# Minibinder mutants against an AlpA family phage regulatory protein

The target is an AlpA family phage regulatory protein from Acidobacteriota.

Target sequence: MDMDEITGKTSIKSVQQTADVKVRAKLRLGEVERLIKKYRIIVPCLSRQTLQSMCEDGTFETAGSRPTRLGWLVYEDSFWKWARGMEINL

Starting binder sequence: MSVEEMVRALGDEAIRALRREPERPRAIMAEFGRQVAALIARYPEYEEELQRAQTREIKRYYRVWRELIREARARAAAHQ

Backbone model:
């Protein structure tokens, strides 16, 4: 289901200008790597370059459409949504 | 055919789909993921090998996707 195409979600900035700020936890790619390894979501862990591509293609929802000076910032809820879609028959 | 060859064939199929529909990279990769999960369910004793092959194929897929995006950007930059 591609609910992310609803402009209201991507237009949250105009709503949040009313001071109702909801903070979504964000992960740097190093933290994404650590979580993939810790929970063995896929073994071996995906390369940094592949993770960057997943940010660029929208598989991971990120803060901003481009990496920051600190790299990509992946919303943690998006990471876990992806990880649950990778649910292996374990 | 080995489980690694089975995953390579699925990866080739995903890459062909990507070249036909480069605007849908997430959906194509989601289908590939479901196909590998089905192989793991069928051959659980080969799960480790299947996951290694899956990681290789995801890497190869995104290498192709990056080439396609770079080429599209180059065409746009060459504009009229």
């Amino acid at each position: 289901m591609d609910m992310d195409e609803i402009t209201g979600k991507t237009s949250i900035k105009s709503v949040q200008q009313t001071a109702d700020v909801k903070v979504r936890a964000k992960l740097r790619l190093g933290e994404v790597e650590r979580l993939i390894k810790k929970y063995r979501i896929i073994v071996p862990c995906l390369s940094r370059q592949t993770l960057q591509s997943m940010c660029e293609d929208g598989t991971f929802e990120t803060a901003g459409s481009r990496p920051t000076r600190l790299g990509w910032l992946v919303y943690e809820d998006s990471f876990w949504k992806w990880a649950r879609g990778m649910e292996i028959n374990l | 055919m080995s489980v690694e060859e089975m995953v390579r064939a699925l990866g080739d199929e995903a890459i062909r789909a990507l070249r036909r529909e480069p605007e849908r990279p997430r959906a194509i990769m989601a289908e590939f993921g479901r196909q590998v999960a089905a192989l793991i369910a069928r051959y659980p004793e080969y799960e480790e090998e299947l996951q290694r092959a899956q990681t290789r194929e995801i890497k190869r897929y995104y290498r192709v996707w990056r080439e396609l995006i770079r080429e599209a950007r180059a065409r746009a930059a060459a504009h009229q």

All structures and binding effects described here come from computation, and none is an experimental measurement.

## 1. Positions 37 and 69

The binder receives two mutations, alanine 37 to lysine in helix 2 and isoleucine 69 to arginine in helix 3, and predicted binding is much stronger. Neither original side chain holds a steady contact with the target. Lys37 now donates a hydrogen bond to the backbone of target Glu87, while Arg69 forms a salt bridge with target Glu56. Long, positively charged side chains appear to reach partners that the shorter hydrocarbons cannot use, though neither mutation can be credited separately. This mutant becomes the baseline.

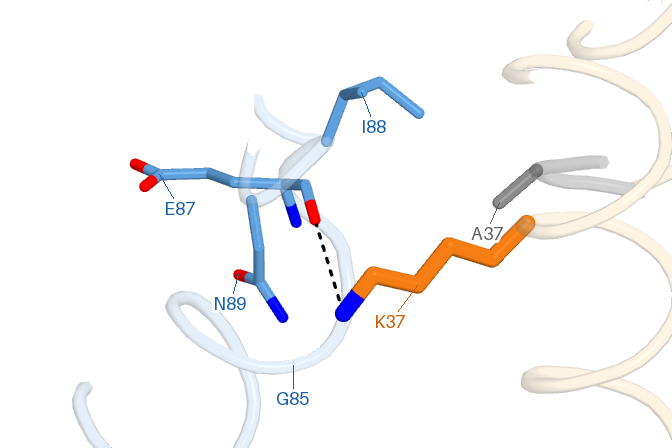
Alanine 37 to lysine near target Glu87 and Ile88, with the old side chain gray, the new one orange and target residues blue. In every panel, a dashed line is a polar contact in that particular model; a bond that most other predictions lack is treated as absent in the text.

## 2. Position 62

Changing tyrosine 62 to tryptophan in helix 3 is strongly disfavored by the calculation. Tyr62 lies against target Thr50, Ser53, Met54 and Asp57 and hydrogen-bonds to Asp57 and Thr59. The mutant docks differently, with Trp62 against target Met86 and Glu87 and bonded to the Met86 backbone. The larger ring, which lacks the hydroxyl, probably cannot fit the tyrosine's site.

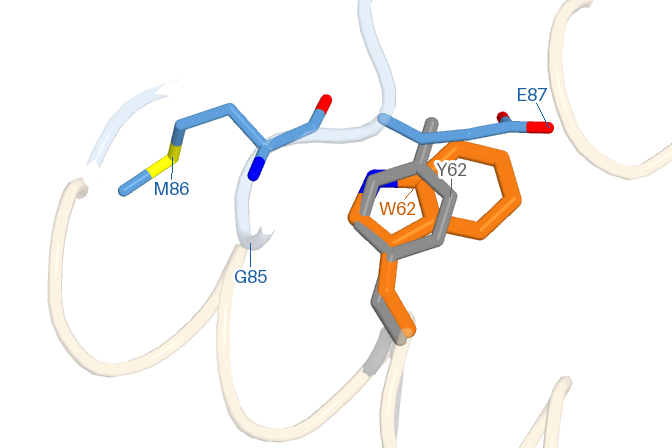
Tyrosine 62 to tryptophan near target Gly85, Met86 and Glu87, with the old binder overlaid on the new pose.

## 3. Position 41

With alanine 41 to arginine in helix 2, computed binding goes up. Ala41 has no lasting target contact, whereas Arg41 reaches the backbone of target Ile88 with a hydrogen bond, plausibly securing that loop. Elsewhere, binder Thr55 gains contact with target Leu46, and binder Tyr62 loses its bond to target Thr59. Arg41 joins Lys37 and Arg69 in the baseline.

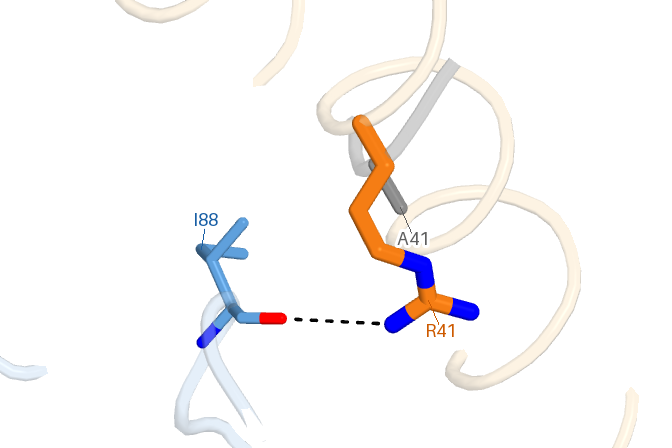
Alanine 41 to arginine beside target Ile88.

## 4. Position 52

Mutating arginine 52 to tryptophan in helix 3 leaves predicted binding essentially unchanged. Both side chains rest on target Pro44. A proline ring can pack against either an arginine's hydrocarbon stem or an aromatic face, which suggests that this contact does not depend on charge. The baseline keeps Arg52.

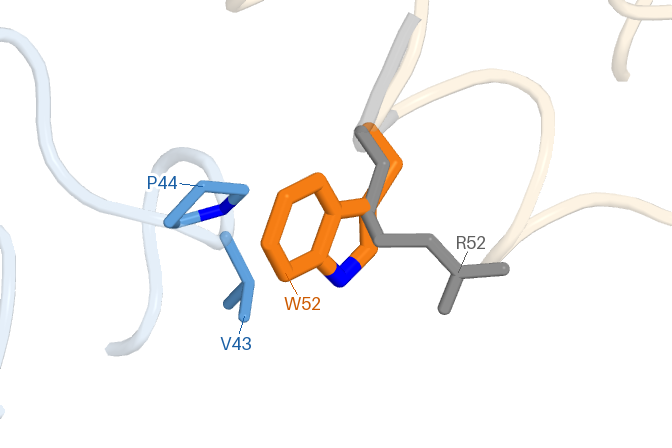
Arginine 52 to tryptophan beside target Val43 and Pro44.

## 5. Positions 51 and 65

This mutant pairs glutamine 51 to methionine with tryptophan 65 to phenylalanine, both in helix 3, and predicted binding is much weaker. Gln51 only grazes target Ile41, Ile42 and Val43, while Met51 settles on Ile42. Phe65 keeps the tryptophan's target partners, Ser53, Glu56 and Asp57.

Binder Arg69 gains packing on target Glu56, but binder Arg26, Arg52 and Thr55 lose theirs on target Asp57, Pro44 and Leu46, respectively. These scattered losses suggest a poorer overall fit, which cannot be assigned to either mutation alone.

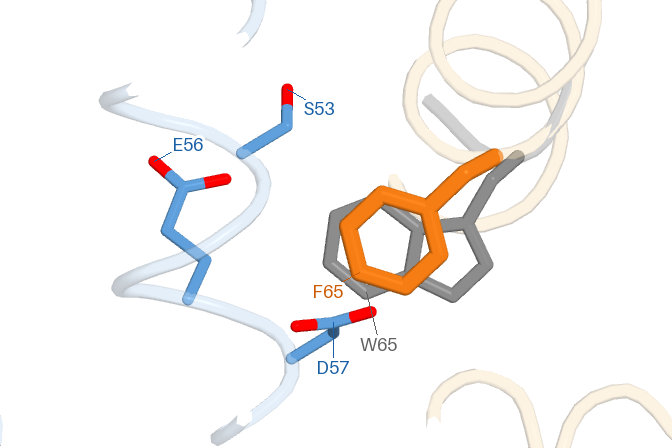
Tryptophan 65 to phenylalanine against target Ser53, Glu56 and Asp57.

## 6. Position 40

Computed binding goes down sharply with isoleucine 40 to leucine in helix 2. Either residue touches target Ile88, and the only contact lost is between binder Thr55 and target Leu46. Moving the side chain's branch point may alter how the helices sit, but the contacts do not explain so large a penalty.

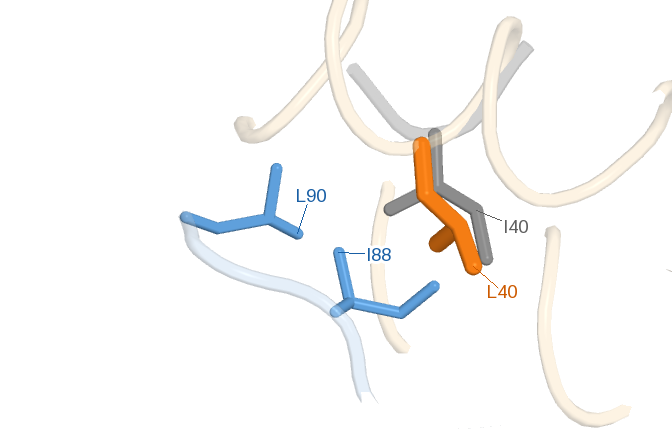
Isoleucine 40 to leucine near target Ile88 and Leu90.

## 7. Position 58

In helix 3, isoleucine 58 to serine is computed to be highly unfavorable. Ile58 makes a hydrophobic contact with target Leu46. The mutant cannot be placed reliably on the target, so its contacts are unknown. A small polar serine would presumably leave that greasy surface poorly covered.

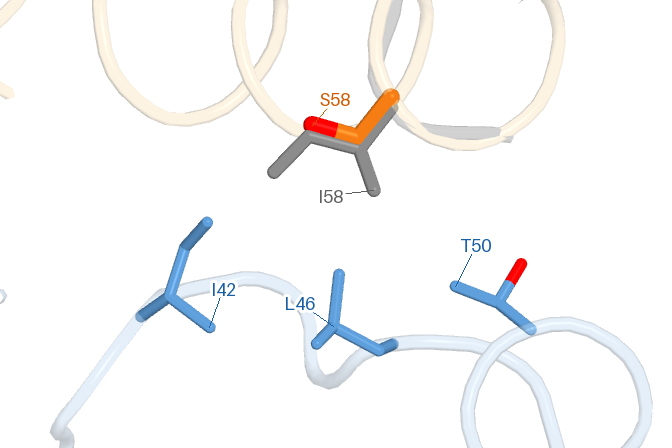
Isoleucine 58 to serine near target Ile42, Leu46 and Thr50, with the mutant overlaid on the baseline pose.

## 8. Positions 54 and 55

Together, glutamine 54 to methionine and threonine 55 to valine in helix 3 make predicted binding far weaker. Met54 lies on target Ile42, as Gln54 does. Thr55 touches target Pro44 and Leu46 and hydrogen-bonds to the Pro44 backbone, whereas Val55 meets Leu46 and Met86 in a different binding pose. Valine resembles threonine in shape but has no hydroxyl, so the missing bond is a plausible cause, although the paired mutation prevents a firm assignment.

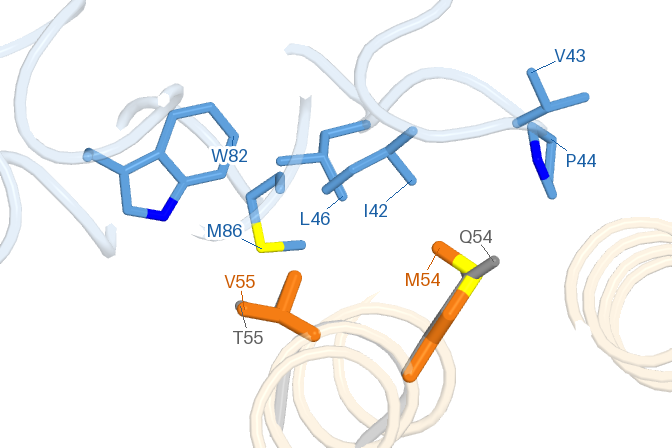
Glutamine 54 to methionine and threonine 55 to valine near target Ile42, Pro44, Leu46 and Met86, with the old binder overlaid on the new pose.

## 9. Position 25

The calculation strongly disfavors proline 25 to arginine in helix 2. Pro25 sits against target Asp57, and Arg25 keeps that contact while adding a hydrogen bond to the Asp57 backbone. However, binder Arg26 comes away from target Thr59, and binder Thr55 from target Leu46. The new bond apparently fails to repay the loss of proline's compact, rigid fit.

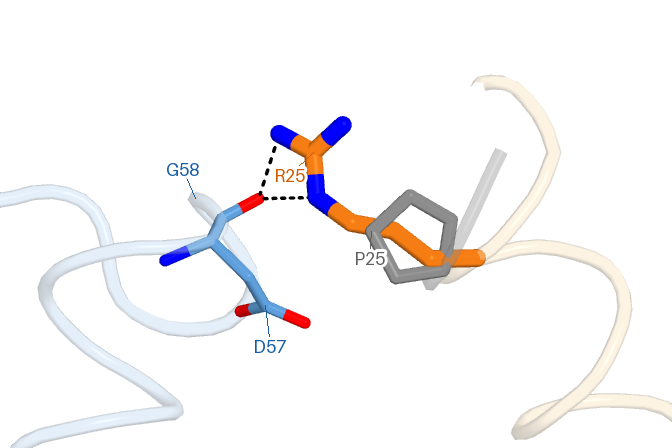
Proline 25 to arginine beside target Asp57 and Gly58.

## 10. Position 37

On changing lysine 37 to tyrosine in helix 2, computed binding goes down steeply. In the current baseline, Lys37 bonds to the backbones of target Gly85 and Glu87 and leans on Ile88. Tyr37 lies against target Glu87, Ile88 and Asn89 without those bonds, and binder Ile40 loses contact with Ile88.

Hydrogen bonds gained from binder Arg26 to the target Gly58 backbone and from binder Tyr62 to target Thr59 do not compensate. The backbone carbonyls near position 37 seem better served by a flexible amine than by a ring.

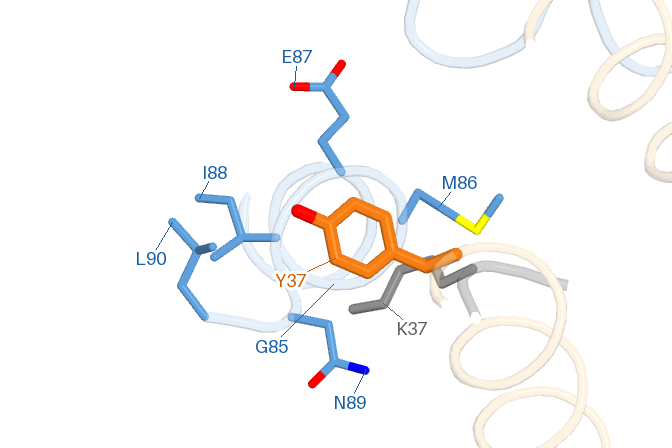
Lysine 37 to tyrosine alongside target residues Gly85 through Leu90.

## 11. Position 41

Predicted binding is much weaker with arginine 41 to phenylalanine in helix 2. The hydrogen bond to the target Ile88 backbone disappears, and Phe41 finds no stable partner. Binder Lys37 also loses its bond to target Gly85, and binder Arg26 its packing on target Asp57 and Gly58. Since arginine outperforms both alanine and phenylalanine, a long hydrogen-bond donor probably matters more here than bulk.

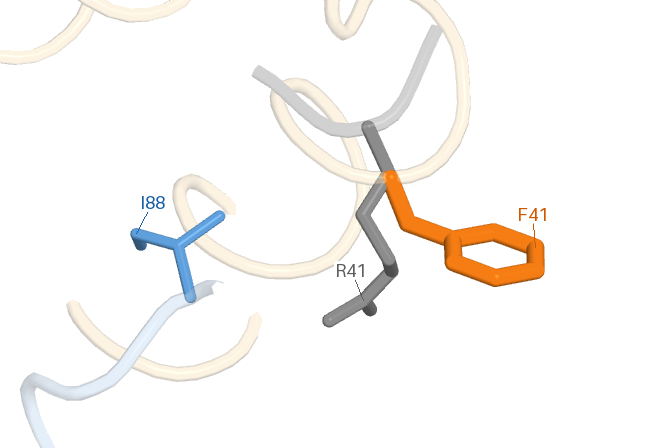
Arginine 41 to phenylalanine beside target Ile88.

## 12. Position 25

The helix 2 mutation proline 25 to serine is computed to be unfavorable. Ser25 retains the packing on target Asp57 and adds a hydrogen bond to it, while binder Thr55 loses touch with target Leu46. The penalty is smaller than with arginine, perhaps because serine is nearer to proline in size. In neither mutant does an added bond improve on the ring.

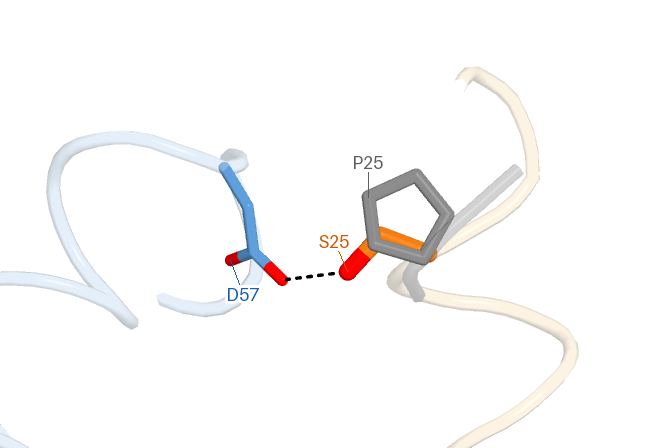
Proline 25 to serine beside target Asp57.

## 13. Positions 40 and 65

Combining isoleucine 40 to leucine in helix 2 with tryptophan 65 to phenylalanine in helix 3 gives weaker predicted binding. Leu40 still meets target Ile88, and Phe65 still covers target Ser53, Glu56 and Asp57. Binder Arg26 loses contact with target Asp57, as does binder Thr55 with target Leu46. The pair costs less than Leu40 alone, a difference the contacts do not explain, so the effect of Phe65 by itself remains uncertain.

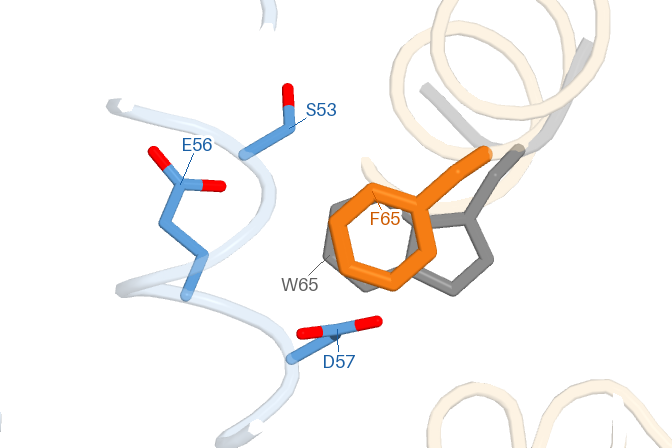
Tryptophan 65 to phenylalanine with target Ser53, Glu56 and Asp57.

## 14. Position 65

Mutating tryptophan 65 to tyrosine in helix 3 is heavily disfavored by the calculation. Trp65 spans Ser53, Glu56 and Asp57 on a target helix, but Tyr65 no longer reaches Glu56. The contacts of binder Arg26 with target Asp57 and binder Thr55 with target Leu46 also drop out. The broad indole probably covers this helical surface better than a smaller ring tipped with a hydroxyl.

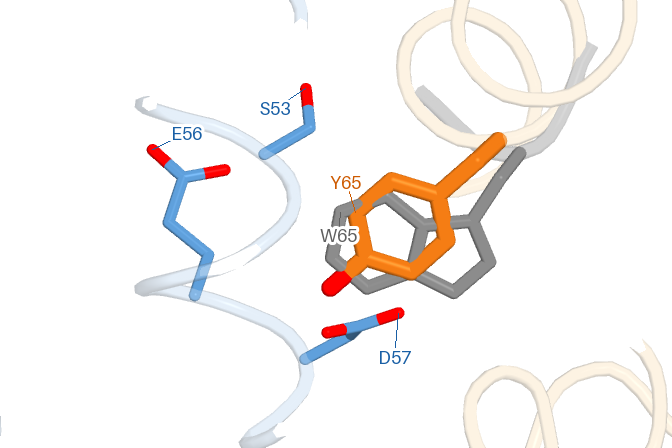
Tryptophan 65 to tyrosine near target Ser53, Glu56 and Asp57.

## 15. Position 58

With isoleucine 58 to tryptophan in helix 3, computed binding goes down by a wide margin. Trp58 keeps target Leu46 as a partner and also reaches Ile42, Met54, Trp82 and Met86. The binder shifts, so that its Gln51 bonds to target Arg40 and its Gln54 and Thr55 meet target Ile88 and Ile42, respectively.

Meanwhile, binder Pro25 and Arg26 lose target Asp57, and Arg26 also loses Gly58. The bulky ring seems to gain local contacts by levering this part of helix 2 away.

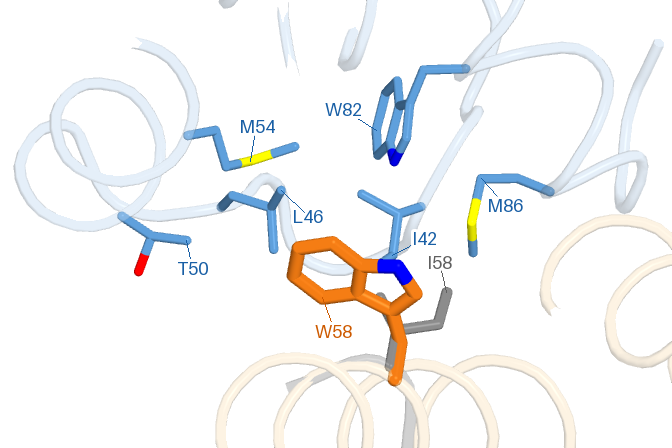
Isoleucine 58 to tryptophan among target Ile42, Leu46, Met54, Trp82 and Met86, with the old binder overlaid on the new pose.

## 16. Position 59

Changing lysine 59 to alanine in helix 3 is favored by the calculation. Both residues only brush target Thr50, and the contact gained lies elsewhere, a hydrogen bond from binder Gln51 to the target Val43 backbone. A small, helix-friendly alanine may let the helix settle better, but the local contacts offer no clear explanation. Ala59 is carried into the baseline.

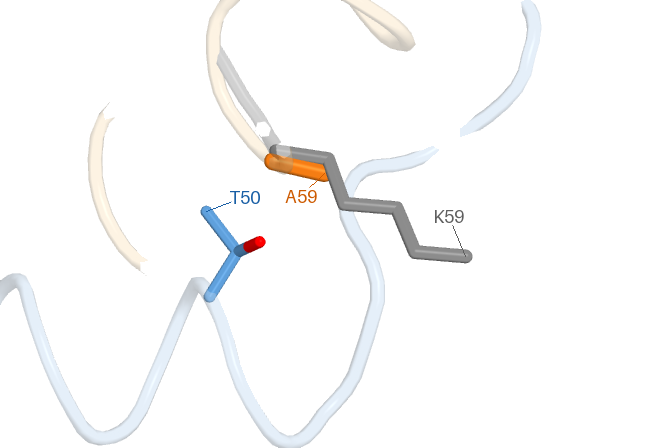
Lysine 59 to alanine near target Thr50.

## 17. Positions 62 and 66

For tyrosine 62 to valine with arginine 66 to glutamine, both in helix 3, predicted binding is far weaker. In the baseline, Tyr62 covers target Thr50, Ser53, Met54 and Asp57 and bonds to Asp57, while Arg66 rests on target Gln49 and bonds to Ser53. The mutant has no dependable docked arrangement. Shortening both side chains likely removes much of the hold on this target helix, though their shares cannot be separated.

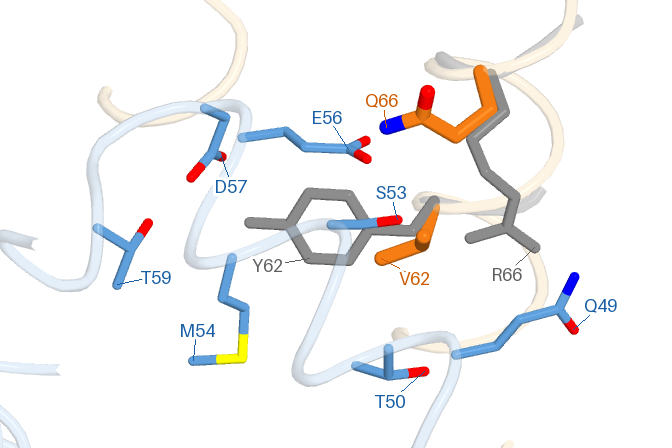
Tyrosine 62 to valine and arginine 66 to glutamine near target Gln49, Ser53, Met54 and Asp57, with the mutant overlaid on the baseline pose.

## What the predictions favor

The best design is mutant 16, which carries alanine 37 to lysine, alanine 41 to arginine, lysine 59 to alanine and isoleucine 69 to arginine. Its predicted binding is much stronger than that of the starting binder, and its interface is modelled with confidence.

Final binder sequence: MSVEEMVRALGDEAIRALRREPERPRAIMAEFGRQVKALIRRYPEYEEELQRAQTREIARYYRVWRELRREARARAAAHQ

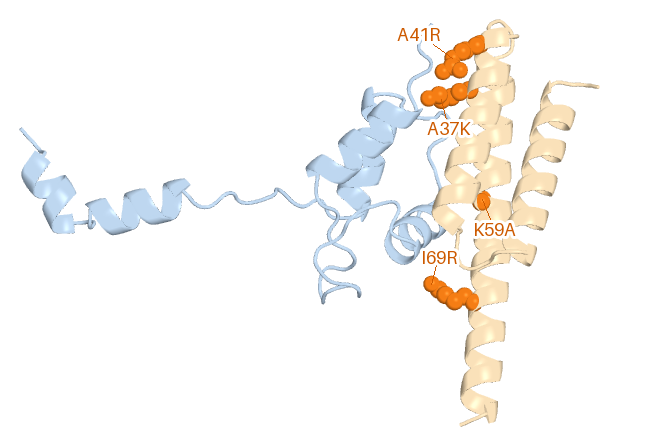
The final complex, with the target pale blue, the binder pale orange and side chains that differ from the start shown as orange spheres.

Along the target helix from Gln49 to Asp57, the predictions favor aromatic packing supported by polar bonds. Binder Tyr62 supplies a ring and a hydroxyl, Trp65 a broad face, Arg66 a hydrogen bond to target Ser53 and Arg69 a salt bridge to target Glu56. Binder Pro25 and Arg26 cover the end of that helix.

At the target's hydrophobic loop from Ile42 to Leu46, the favored binder has a medium-sized isoleucine at 58 and a threonine at 55 that bonds to the target Pro44 backbone. Binder position 52 tolerates arginine or tryptophan, and position 59 does better with alanine than lysine.

Near the target's C terminus, the predictions favor long hydrogen-bond donors at binder positions 37 and 41. In the final model, Lys37 and Arg41 reach the backbones of target Gly85 and Asn89, respectively, while binder Ile40 rests on target Ile88.

The calculations argue against aromatic replacements for those donors, serine or tryptophan at 58, tryptophan at 62, tyrosine at 65, leucine at 40, and arginine or serine at 25. They favor side chains that fit all three regions of the target at once over those that add contacts in one place while loosening another.